# Side-chain changes in a nanobody against an Hpt domain

The target is an Hpt domain-containing protein from Noviherbaspirillum.

Target sequence: MTPPPVYRCCQPGLLFDAVDRDAVIFLDLAQVFHQETIARFDDIVRASAAGAFADMGYEAHSLKGTVGAVGATGLVQLLRDIETAGLEQRRPCTAEQLAQLQQQLQAARDDMAAFVATLQQPD

Starting nanobody, numbered sequentially along the chain: QVQLVESGGGLVQAGGSLRLSCAASGFIDDVYLAAWYRQAPGKEREWVAAIILAFGVIKYADSVKGRFTISRDNAKNTVYLQMNSLKPEDTAVYYCYVYTDEQYWGQGTQVTVSA

Predicted starting complex, target first:
């Protein structure tokens, strides 16, 4: 008997339920989630360092949608703050914001991977 | 505080069409997931259709594929379910579901399809 995983950052079950618990579709979405959370983070860091604050804000908005679909409410709030900093305040991310974003995105990827593992177990 | 309100239900003959609407009673931003469910008398609530906005994915229950279309009007922040070629089996209370960091459910709208 395998205990259920503990999800620390997101709620993968929300997305799974939204696709009627279709494991094939969910696996595809999980792969997109993995790729997007890496690529969009890199783009935010690059835009912040370059002073391209409109780009930083647009990338934060895009990533917010991706993490929001998996119920990552802490990430959504952090990305909303970064979006506002870029689009409205024309300010870069702070070092603390980037560290927290990186850490929470990794935690969300770990949560999604743990959920995927439960879908591939026999039982 | 914020409530989802479904409309567009009613009585229709088999083969007919209805369009259901789902709108928030107040401000809702950042809709991530939207779905329709239905519940017939004496049966469990069943999933009908969903749209996963950030991924651009739309999914339907097999029983409604090709007959129902889920959509969203971003400007009006409204979710729709276009139901065509209705059958008596589609008779149910239809519920709207929206996720925005909180889960919102509508109170339901009755759809009755007569033979």
């Amino acid at each position: 008997m395998t205990p259920p995983p503990v999800y620390r950052c997101c709620q993968p079950g929300l997305l799974f339920d939204a696709v009627d618990r279709d494991a094939v579709i969910f696996l595809d979405l999980a792969q997109v989630f993995h790729q997007e959370t890496i690529a969009r983070f890199d783009d935010i860091v690059r835009a912040s360092a370059a002073g391209a604050f409109a780009d930083m804000g647009y990338e934060a908005h895009s990533l917010k949608g991706t993490v929001g679909a998996v119920g990552a409410t802490g990430l959504v709030q952090l990305l909303r703050d970064i979006e506002t900093a870029g689009l409205e305040q024309r300010r870069p991310c702070t070092a603390e914001q980037l560290a927290q974003l990186q850490q929470q995105l990794q935690a969300a990827r770990d949560d999604m991977a743990a959920f995927v593992a439960t879908l591939q177990q026999p039982d | 505080q914020v409530q989802l309100v479904e409309s567009g239900g009613g009585l229709v003959q088999a083969g007919g069409s209805l369009r259901l609407s789902c709108a928030a009673s107040g401000f809702i931003d950042d809709v991530y997931l939207a779905a329709w469910y239905r519940q017939a008398p004496g049966k469990e609530r069943e999933w009908v259709a969903a749209i996963i906005l950030a991924f651009g994915v739309i999914k339907y229950a097999d029983s409604v594929k090709g007959r129902f279309t889920i959509s969203r009007d971003n400007a009006k922040n409204t979710v729709y379910l276009q139901m065509n070629s209705l059958k008596p089996e589609d008779t149910a209370v239809y519920y709207c579901y929206v996720y925005t960091d909180e889960q919102y459910w509508g109170q339901g709208t009755q759809v009755t399809v007569s033979a």

All binding outcomes here are judged from predicted structures, so structures and outcomes alike are computed rather than measured.

1. Under the change of aspartate 29 to asparagine, predicted affinity for the target holds steady. In the binder's CDR1 loop, Asp29 has no lasting contact with the target, and Asn29 only grazes target Arg80. A charge this peripheral appears to matter little, and the starting design remains the incumbent.

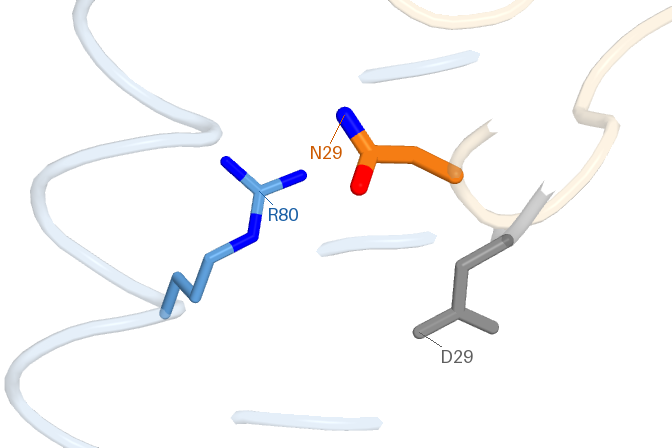
Aspartate 29 to asparagine beside target Arg80, with the old side chain gray, the new one orange and the target's residues blue. Only one of the repeated predictions is pictured each time, with dashes for its possible hydrogen bonds; the discussion ignores those that don't recur across predictions.

2. With aspartate 29 to asparagine and isoleucine 52 to valine applied together, binding is predicted to be enhanced. In CDR2, Ile52 rests against target Leu15, Ala18 and Val19, whereas the shorter valine keeps only Leu15. Binder Asn29 again grazes target Arg80. Since that change is neutral alone, the gain probably depends on the valine, although its reduced contacts do not explain why. Both changes pass into the new incumbent.

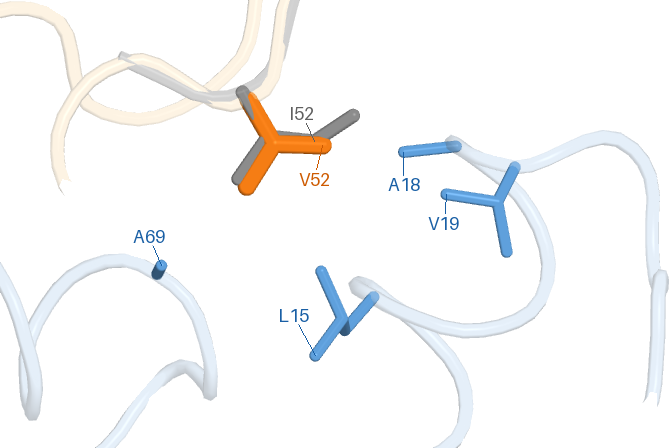
Isoleucine 52 to valine, with target Leu15, Ala18, Val19 and Ala69.

3. Following tyrosine 32 to leucine and leucine 33 to phenylalanine, modelled binding is greatly reduced. In the incumbent's CDR1, Tyr32 lies over target Gly65, Gly68 and Val76, while Leu33 meets target Leu14, Ala18 and Ala69. The variant cannot be placed reliably on the target, so there are no new contacts to interpret. This result alone cannot divide the blame, and neither change is kept.

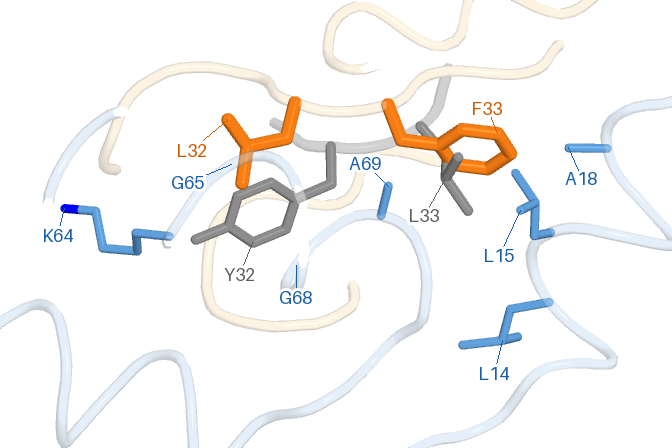
Tyrosine 32 to leucine and leucine 33 to phenylalanine, with target Leu14, Ala18, Gly65, Gly68 and Ala69.

4. The predicted binding outcome for phenylalanine 55 to leucine, compared with the incumbent, is a loss. The ring of Phe55, in CDR2, reaches a hydrophobic patch formed by target Leu29, Val32, Phe33 and Ala69. Leucine keeps Ala69 and picks up target Leu15, but leaves the rest of the patch. Binder Val57 settles against target Leu29 without making up the difference. The patch seems to need the reach and breadth of a ring, and Phe55 stays.

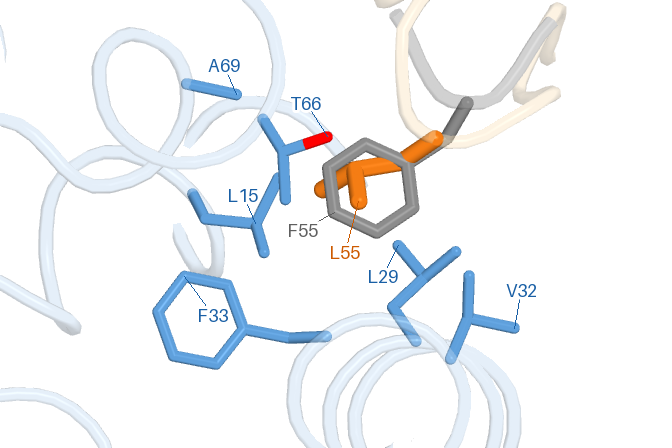
Phenylalanine 55 to leucine, with target Leu15, Leu29, Val32, Phe33 and Ala69.

5. Under leucine 33 to arginine, computed affinity falls sharply. Binder Leu33 sits among the nonpolar side chains of target Leu14, Ala18 and Ala69, and with arginine no dependable arrangement of the complex emerges. A likely reason is that a long, charged side chain must shed water to enter this site and finds no opposite charge there. The incumbent stands.

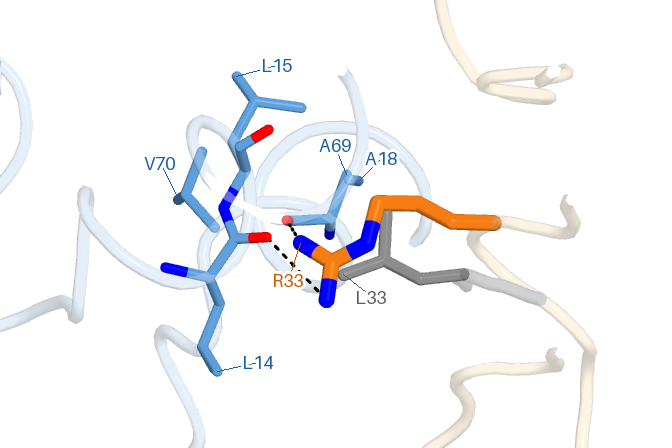
Leucine 33 to arginine, with target Leu14, Leu15, Ala18 and Ala69.

6. With leucine 33 to phenylalanine applied alone, binding is expected to be maintained. The ring keeps leucine's contacts with target Leu14, Ala18 and Ala69 and adds Leu15. Binder Tyr32 also gains target Ala69, and binder Val57 gains target Leu29, yet these additions bring no clear benefit and the change is not adopted. Because phenylalanine is tolerated here, the large loss in variant 3 probably comes from replacing Tyr32, either in itself or in that combination.

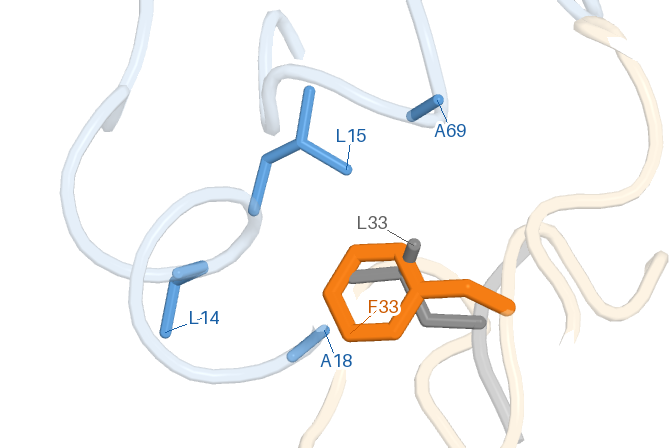
Leucine 33 to phenylalanine, with target Leu14, Leu15, Ala18 and Ala69.

7. Following valine 31 to isoleucine and leucine 33 to asparagine, predicted binding is reduced. Neither side chain at binder position 31 engages the target consistently. Asn33 retains target Ala18 and forms a hydrogen bond to the backbone of target Ala69, but gives up leucine's packing against Leu14 and Ala69. In the binder's framework, Trp47 loses its hydrogen bond to the backbone of target Ala18. These losses may outweigh new packing by binder Phe55 and Val57, though the effects of the two changes cannot be separated. Both are dropped.

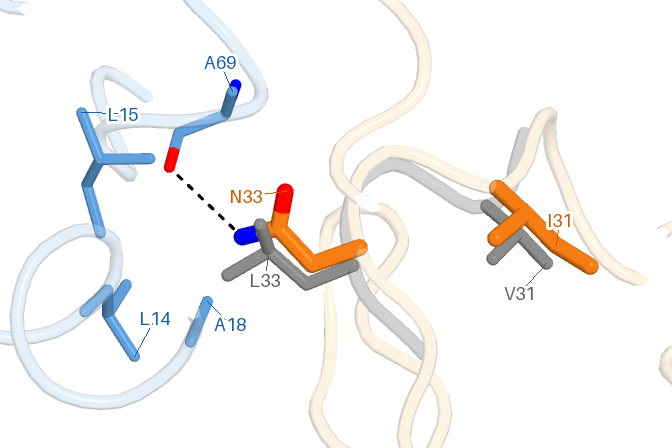
Leucine 33 to asparagine and valine 31 to isoleucine, with target Leu14, Ala18 and Ala69.

8. The computed binding outcome for valine 57 to isoleucine with aspartate 101 to isoleucine is a large loss against the incumbent. Binder position 57, in CDR2, only brushes the target with either side chain. In CDR3, Asp101 forms a salt bridge with target Arg80, whereas Ile101 lies against target Leu14. The whole binder shifts: its Asp30 loses a salt bridge with target Lys64, its Tyr32 leaves target Val76, and its Leu33 leaves target Leu14. The charge pair with Arg80 may help hold the binder in register, although this variant does not isolate it. Neither change is kept.

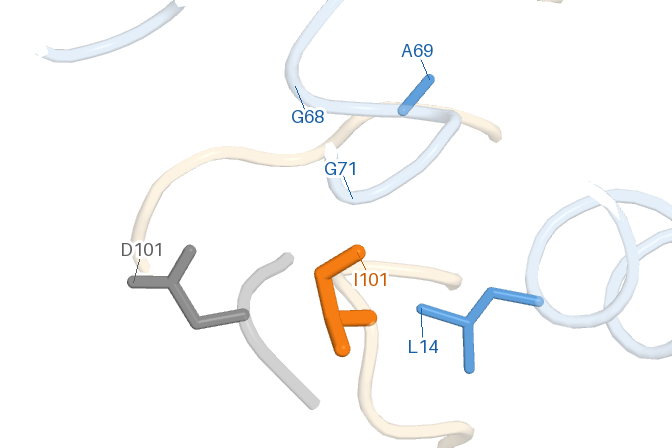
Aspartate 101 to isoleucine, with the old binder laid onto the new pose beside target Leu14, Gly68, Ala69 and Gly71.

9. Under tyrosine 99 to glycine, predicted affinity drops steeply. Tyr99, in CDR3, covers target Leu14 and Gly71, and glycine has no side chain to take its place. The hydrogen bond from binder Trp47 also disappears, while binder Ala50 and Phe55 gain packing on target Ala18 and Leu15, respectively. Uncovered nonpolar surface and a more flexible loop could both contribute to the loss. The incumbent is retained.

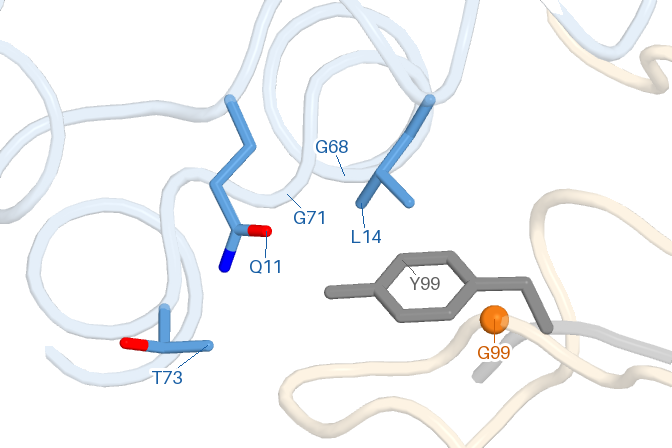
Tyrosine 99 to glycine, with target Gln11, Leu14, Gly68 and Gly71.

10. With aspartate 101 to proline applied, binding is predicted to be much reduced. The salt bridge to target Arg80 vanishes, and proline finds no stable partner. Binder Leu33 also loses target Leu14 and Ala69, and binder Phe55 loses that same alanine. Together with variant 8, this suggests that the acidic side chain is an anchor, though proline may also distort the loop by restricting its backbone. Asp101 stays.

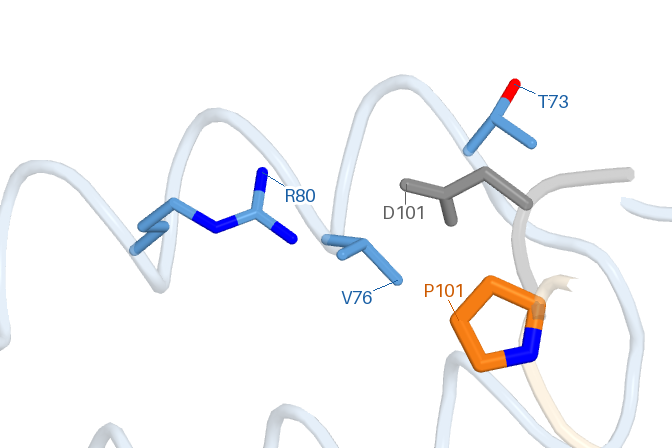
Aspartate 101 to proline, with target Thr73, Val76 and Arg80.

11. Following leucine 33 to valine, computed binding is greatly weakened. Valine, smaller by one carbon, still touches target Ala18 but no longer reaches Leu14 or Ala69. Binder Tyr32 gains target Ala69, but binder Trp47 loses its hydrogen bond and binder Gln103, in CDR3, comes away from target Leu14. The cost may lie partly in these disturbances beyond the changed residue. The variant is set aside.

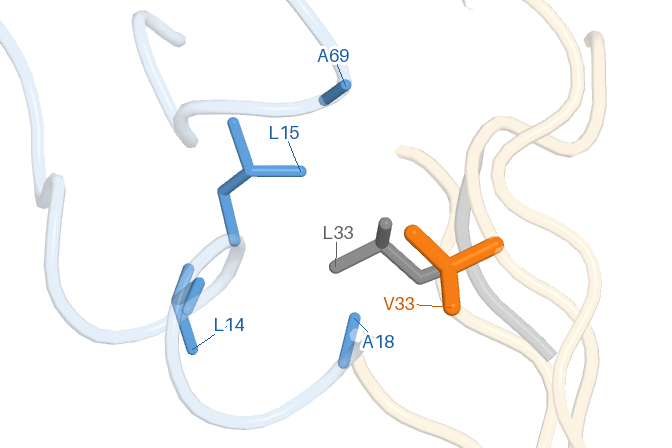
Leucine 33 to valine, with target Leu14, Leu15, Ala18 and Ala69.

12. The predicted binding outcome for leucine 33 to isoleucine, relative to the incumbent, is a gain. Like valine, isoleucine keeps only target Ala18 among leucine's partners, so its own contacts do not explain the improvement. Here, however, binder Trp47 and Gln103 keep their contacts, and binder Val57 comes to rest on target Leu29. Isoleucine may simply fit better with the surrounding interface. The variant with Ile33 becomes the incumbent.

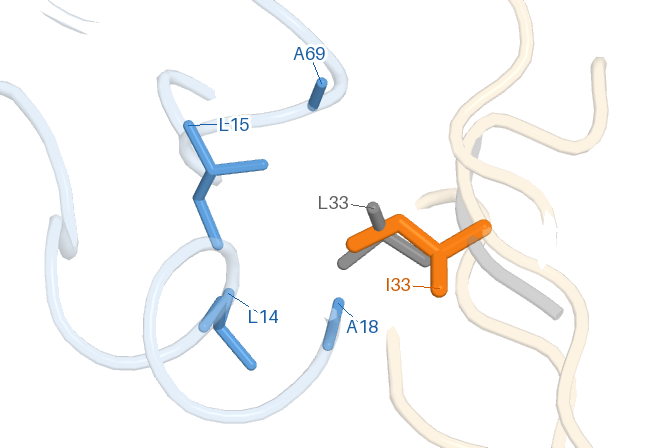
Leucine 33 to isoleucine, with target Leu14, Leu15, Ala18 and Ala69.

13. Under isoleucine 33 to asparagine and threonine 100 to serine, modelled affinity holds steady. Asn33 touches target Ala18 as isoleucine does, and binder position 100 has no persistent contact in either form. Binder Trp47 loses its hydrogen bond, but target Arg80 gains packing from binder Asn29 and a salt bridge from binder Asp30, while binder Phe55 gains target Leu15. These shifts may cancel. Comparison with variant 7 suggests that the effect of Asn33 depends on the accompanying change. The incumbent keeps Ile33 and Thr100.

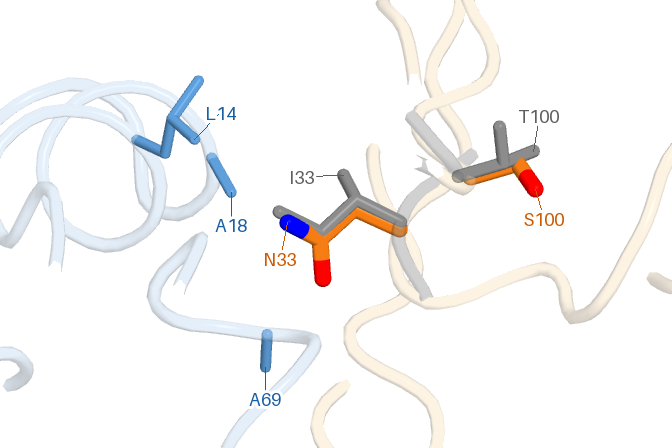
Isoleucine 33 to asparagine and threonine 100 to serine, with target Leu14, Ala18 and Ala69.

14. With tyrosine 32 to aspartate and alanine 54 to serine applied, binding is expected to be greatly reduced. Asp32 keeps target Gly68 but loses tyrosine's contacts with Gly65 and Val76. In CDR2, Ser54 preserves alanine's packing on target Gly65 and adds a hydrogen bond to its backbone. At target Leu14, binder Ile33 gains contact as binder Gln103 loses it. Glycines leave a flat stretch of helix that suits an aromatic ring, so the small, charged aspartate is the likelier cause, though it is not tested alone. Both changes are discarded.

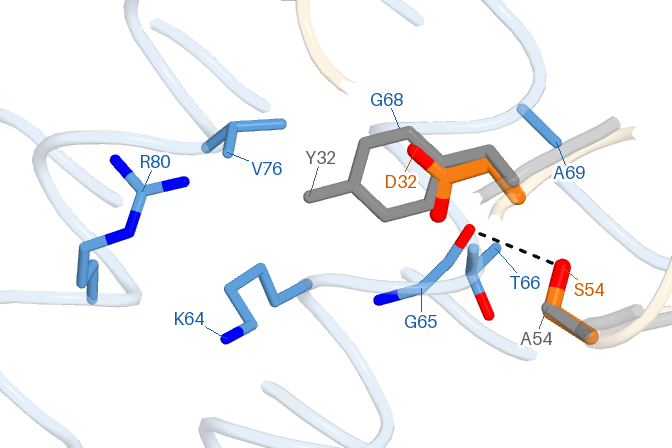
Tyrosine 32 to aspartate and alanine 54 to serine, with target Gly65, Gly68 and Val76.

15. Following tyrosine 99 to lysine, predicted binding is sharply reduced. Lysine only skims target Leu14 and Gly71, against which tyrosine lies closely. Binder Trp47 loses its hydrogen bond and binder Gln103 loses target Leu14, although binder Tyr32 gains target Ala69. A flexible chain with a charged tip seems a poor cover for this nonpolar surface. The incumbent is unchanged.

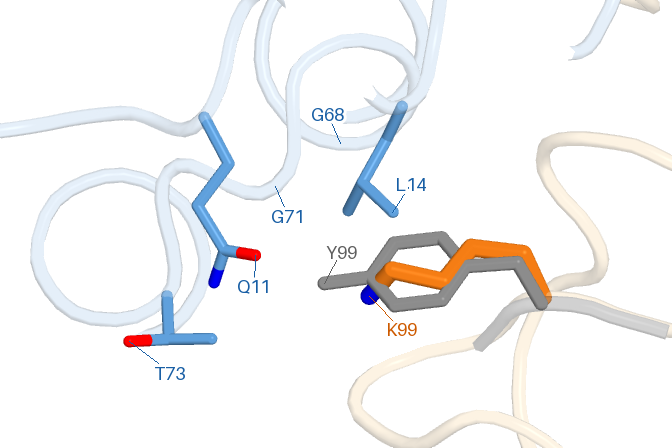
Tyrosine 99 to lysine, with target Gln11, Leu14, Gly68 and Gly71.

16. The modelled binding outcome for tyrosine 32 to aspartate with phenylalanine 55 to leucine is a heavy loss against the incumbent. Asp32 again holds only target Gly68. Leu55 meets target Leu15 and Ala69, giving up the ring's contacts with Leu29, Val32, Phe33 and Thr66. Binder Ile33 gains target Leu14 and Ala69, while binder Lys59 loses target Asp22. Each change has already appeared in a losing variant, so both plausibly contribute, and neither is carried forward.

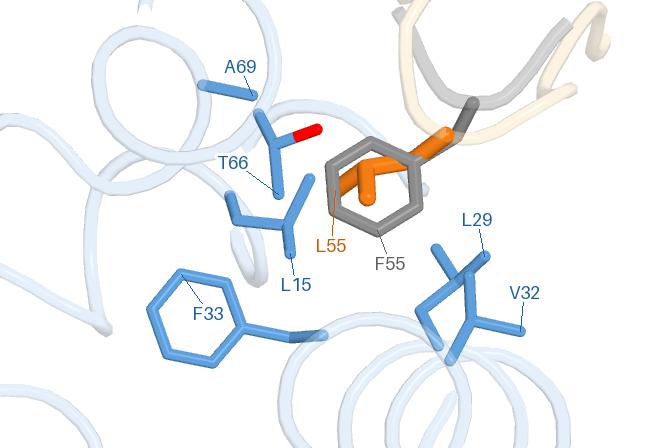
Phenylalanine 55 to leucine, with target Leu15, Leu29, Val32, Phe33, Thr66 and Ala69.

17. Under tyrosine 99 to leucine, predicted affinity goes up. Leucine keeps tyrosine's contact with target Leu14 and trades target Gly71 for Ala69, which binder Ile33 now reaches as well. Read alongside glycine and lysine, this suggests that position 99 needs nonpolar bulk but not necessarily a ring. Leu99 joins the incumbent.

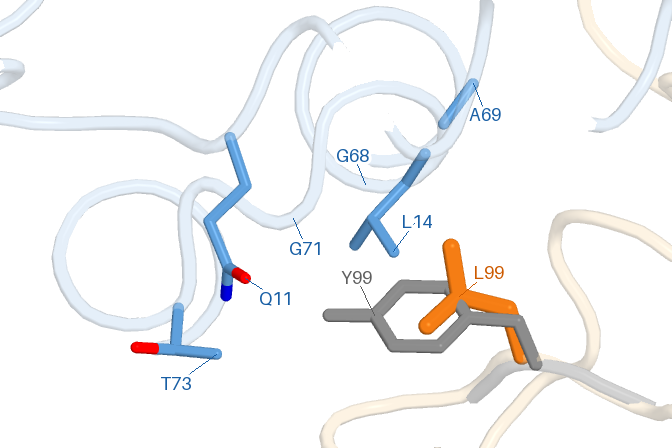
Tyrosine 99 to leucine, with target Leu14, Gly68, Ala69 and Gly71.

Variant 17 is the best design overall and is predicted to bind far better than the starting nanobody, with a confidently modelled interface. It carries aspartate 29 to asparagine, leucine 33 to isoleucine, isoleucine 52 to valine and tyrosine 99 to leucine.

Final sequence: QVQLVESGGGLVQAGGSLRLSCAASGFINDVYIAAWYRQAPGKEREWVAAIVLAFGVIKYADSVKGRFTISRDNAKNTVYLQMNSLKPEDTAVYYCYVLTDEQYWGQGTQVTVSA

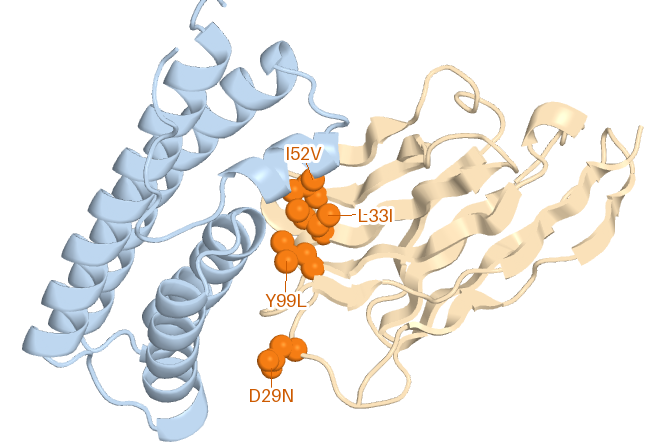
The whole final complex, with the target pale blue, the binder pale orange and the side chains that differ from the start as orange spheres.

Against this target, the predictions favor a binder that covers a largely nonpolar helical face and pairs with the charges beside it. Aromatic rings are preferred at binder position 32, where tyrosine lies over target Gly65, Gly68 and Val76, and at position 55, where phenylalanine reaches target Leu29, Val32 and Phe33. Aliphatic side chains do best around target Leu14, Leu15, Ala18 and Ala69, supplied by binder Ile33, Val52 and Leu99. Position 33 follows no simple rule of size or polarity: phenylalanine is tolerated, valine fares very poorly, and asparagine varies with context.

The favored design also keeps binder Asp101 paired with target Arg80 and binder Asp30 with target Lys64, supported by the hydrogen bond from binder Trp47 to the backbone of target Ala18. The predictions argue against positive charge at binder positions 33 and 99, glycine at 99, removal of the ring at 32 or 55, and loss of the acid at 101. They appear to reward the fit of the whole interface more than added contacts at any one residue.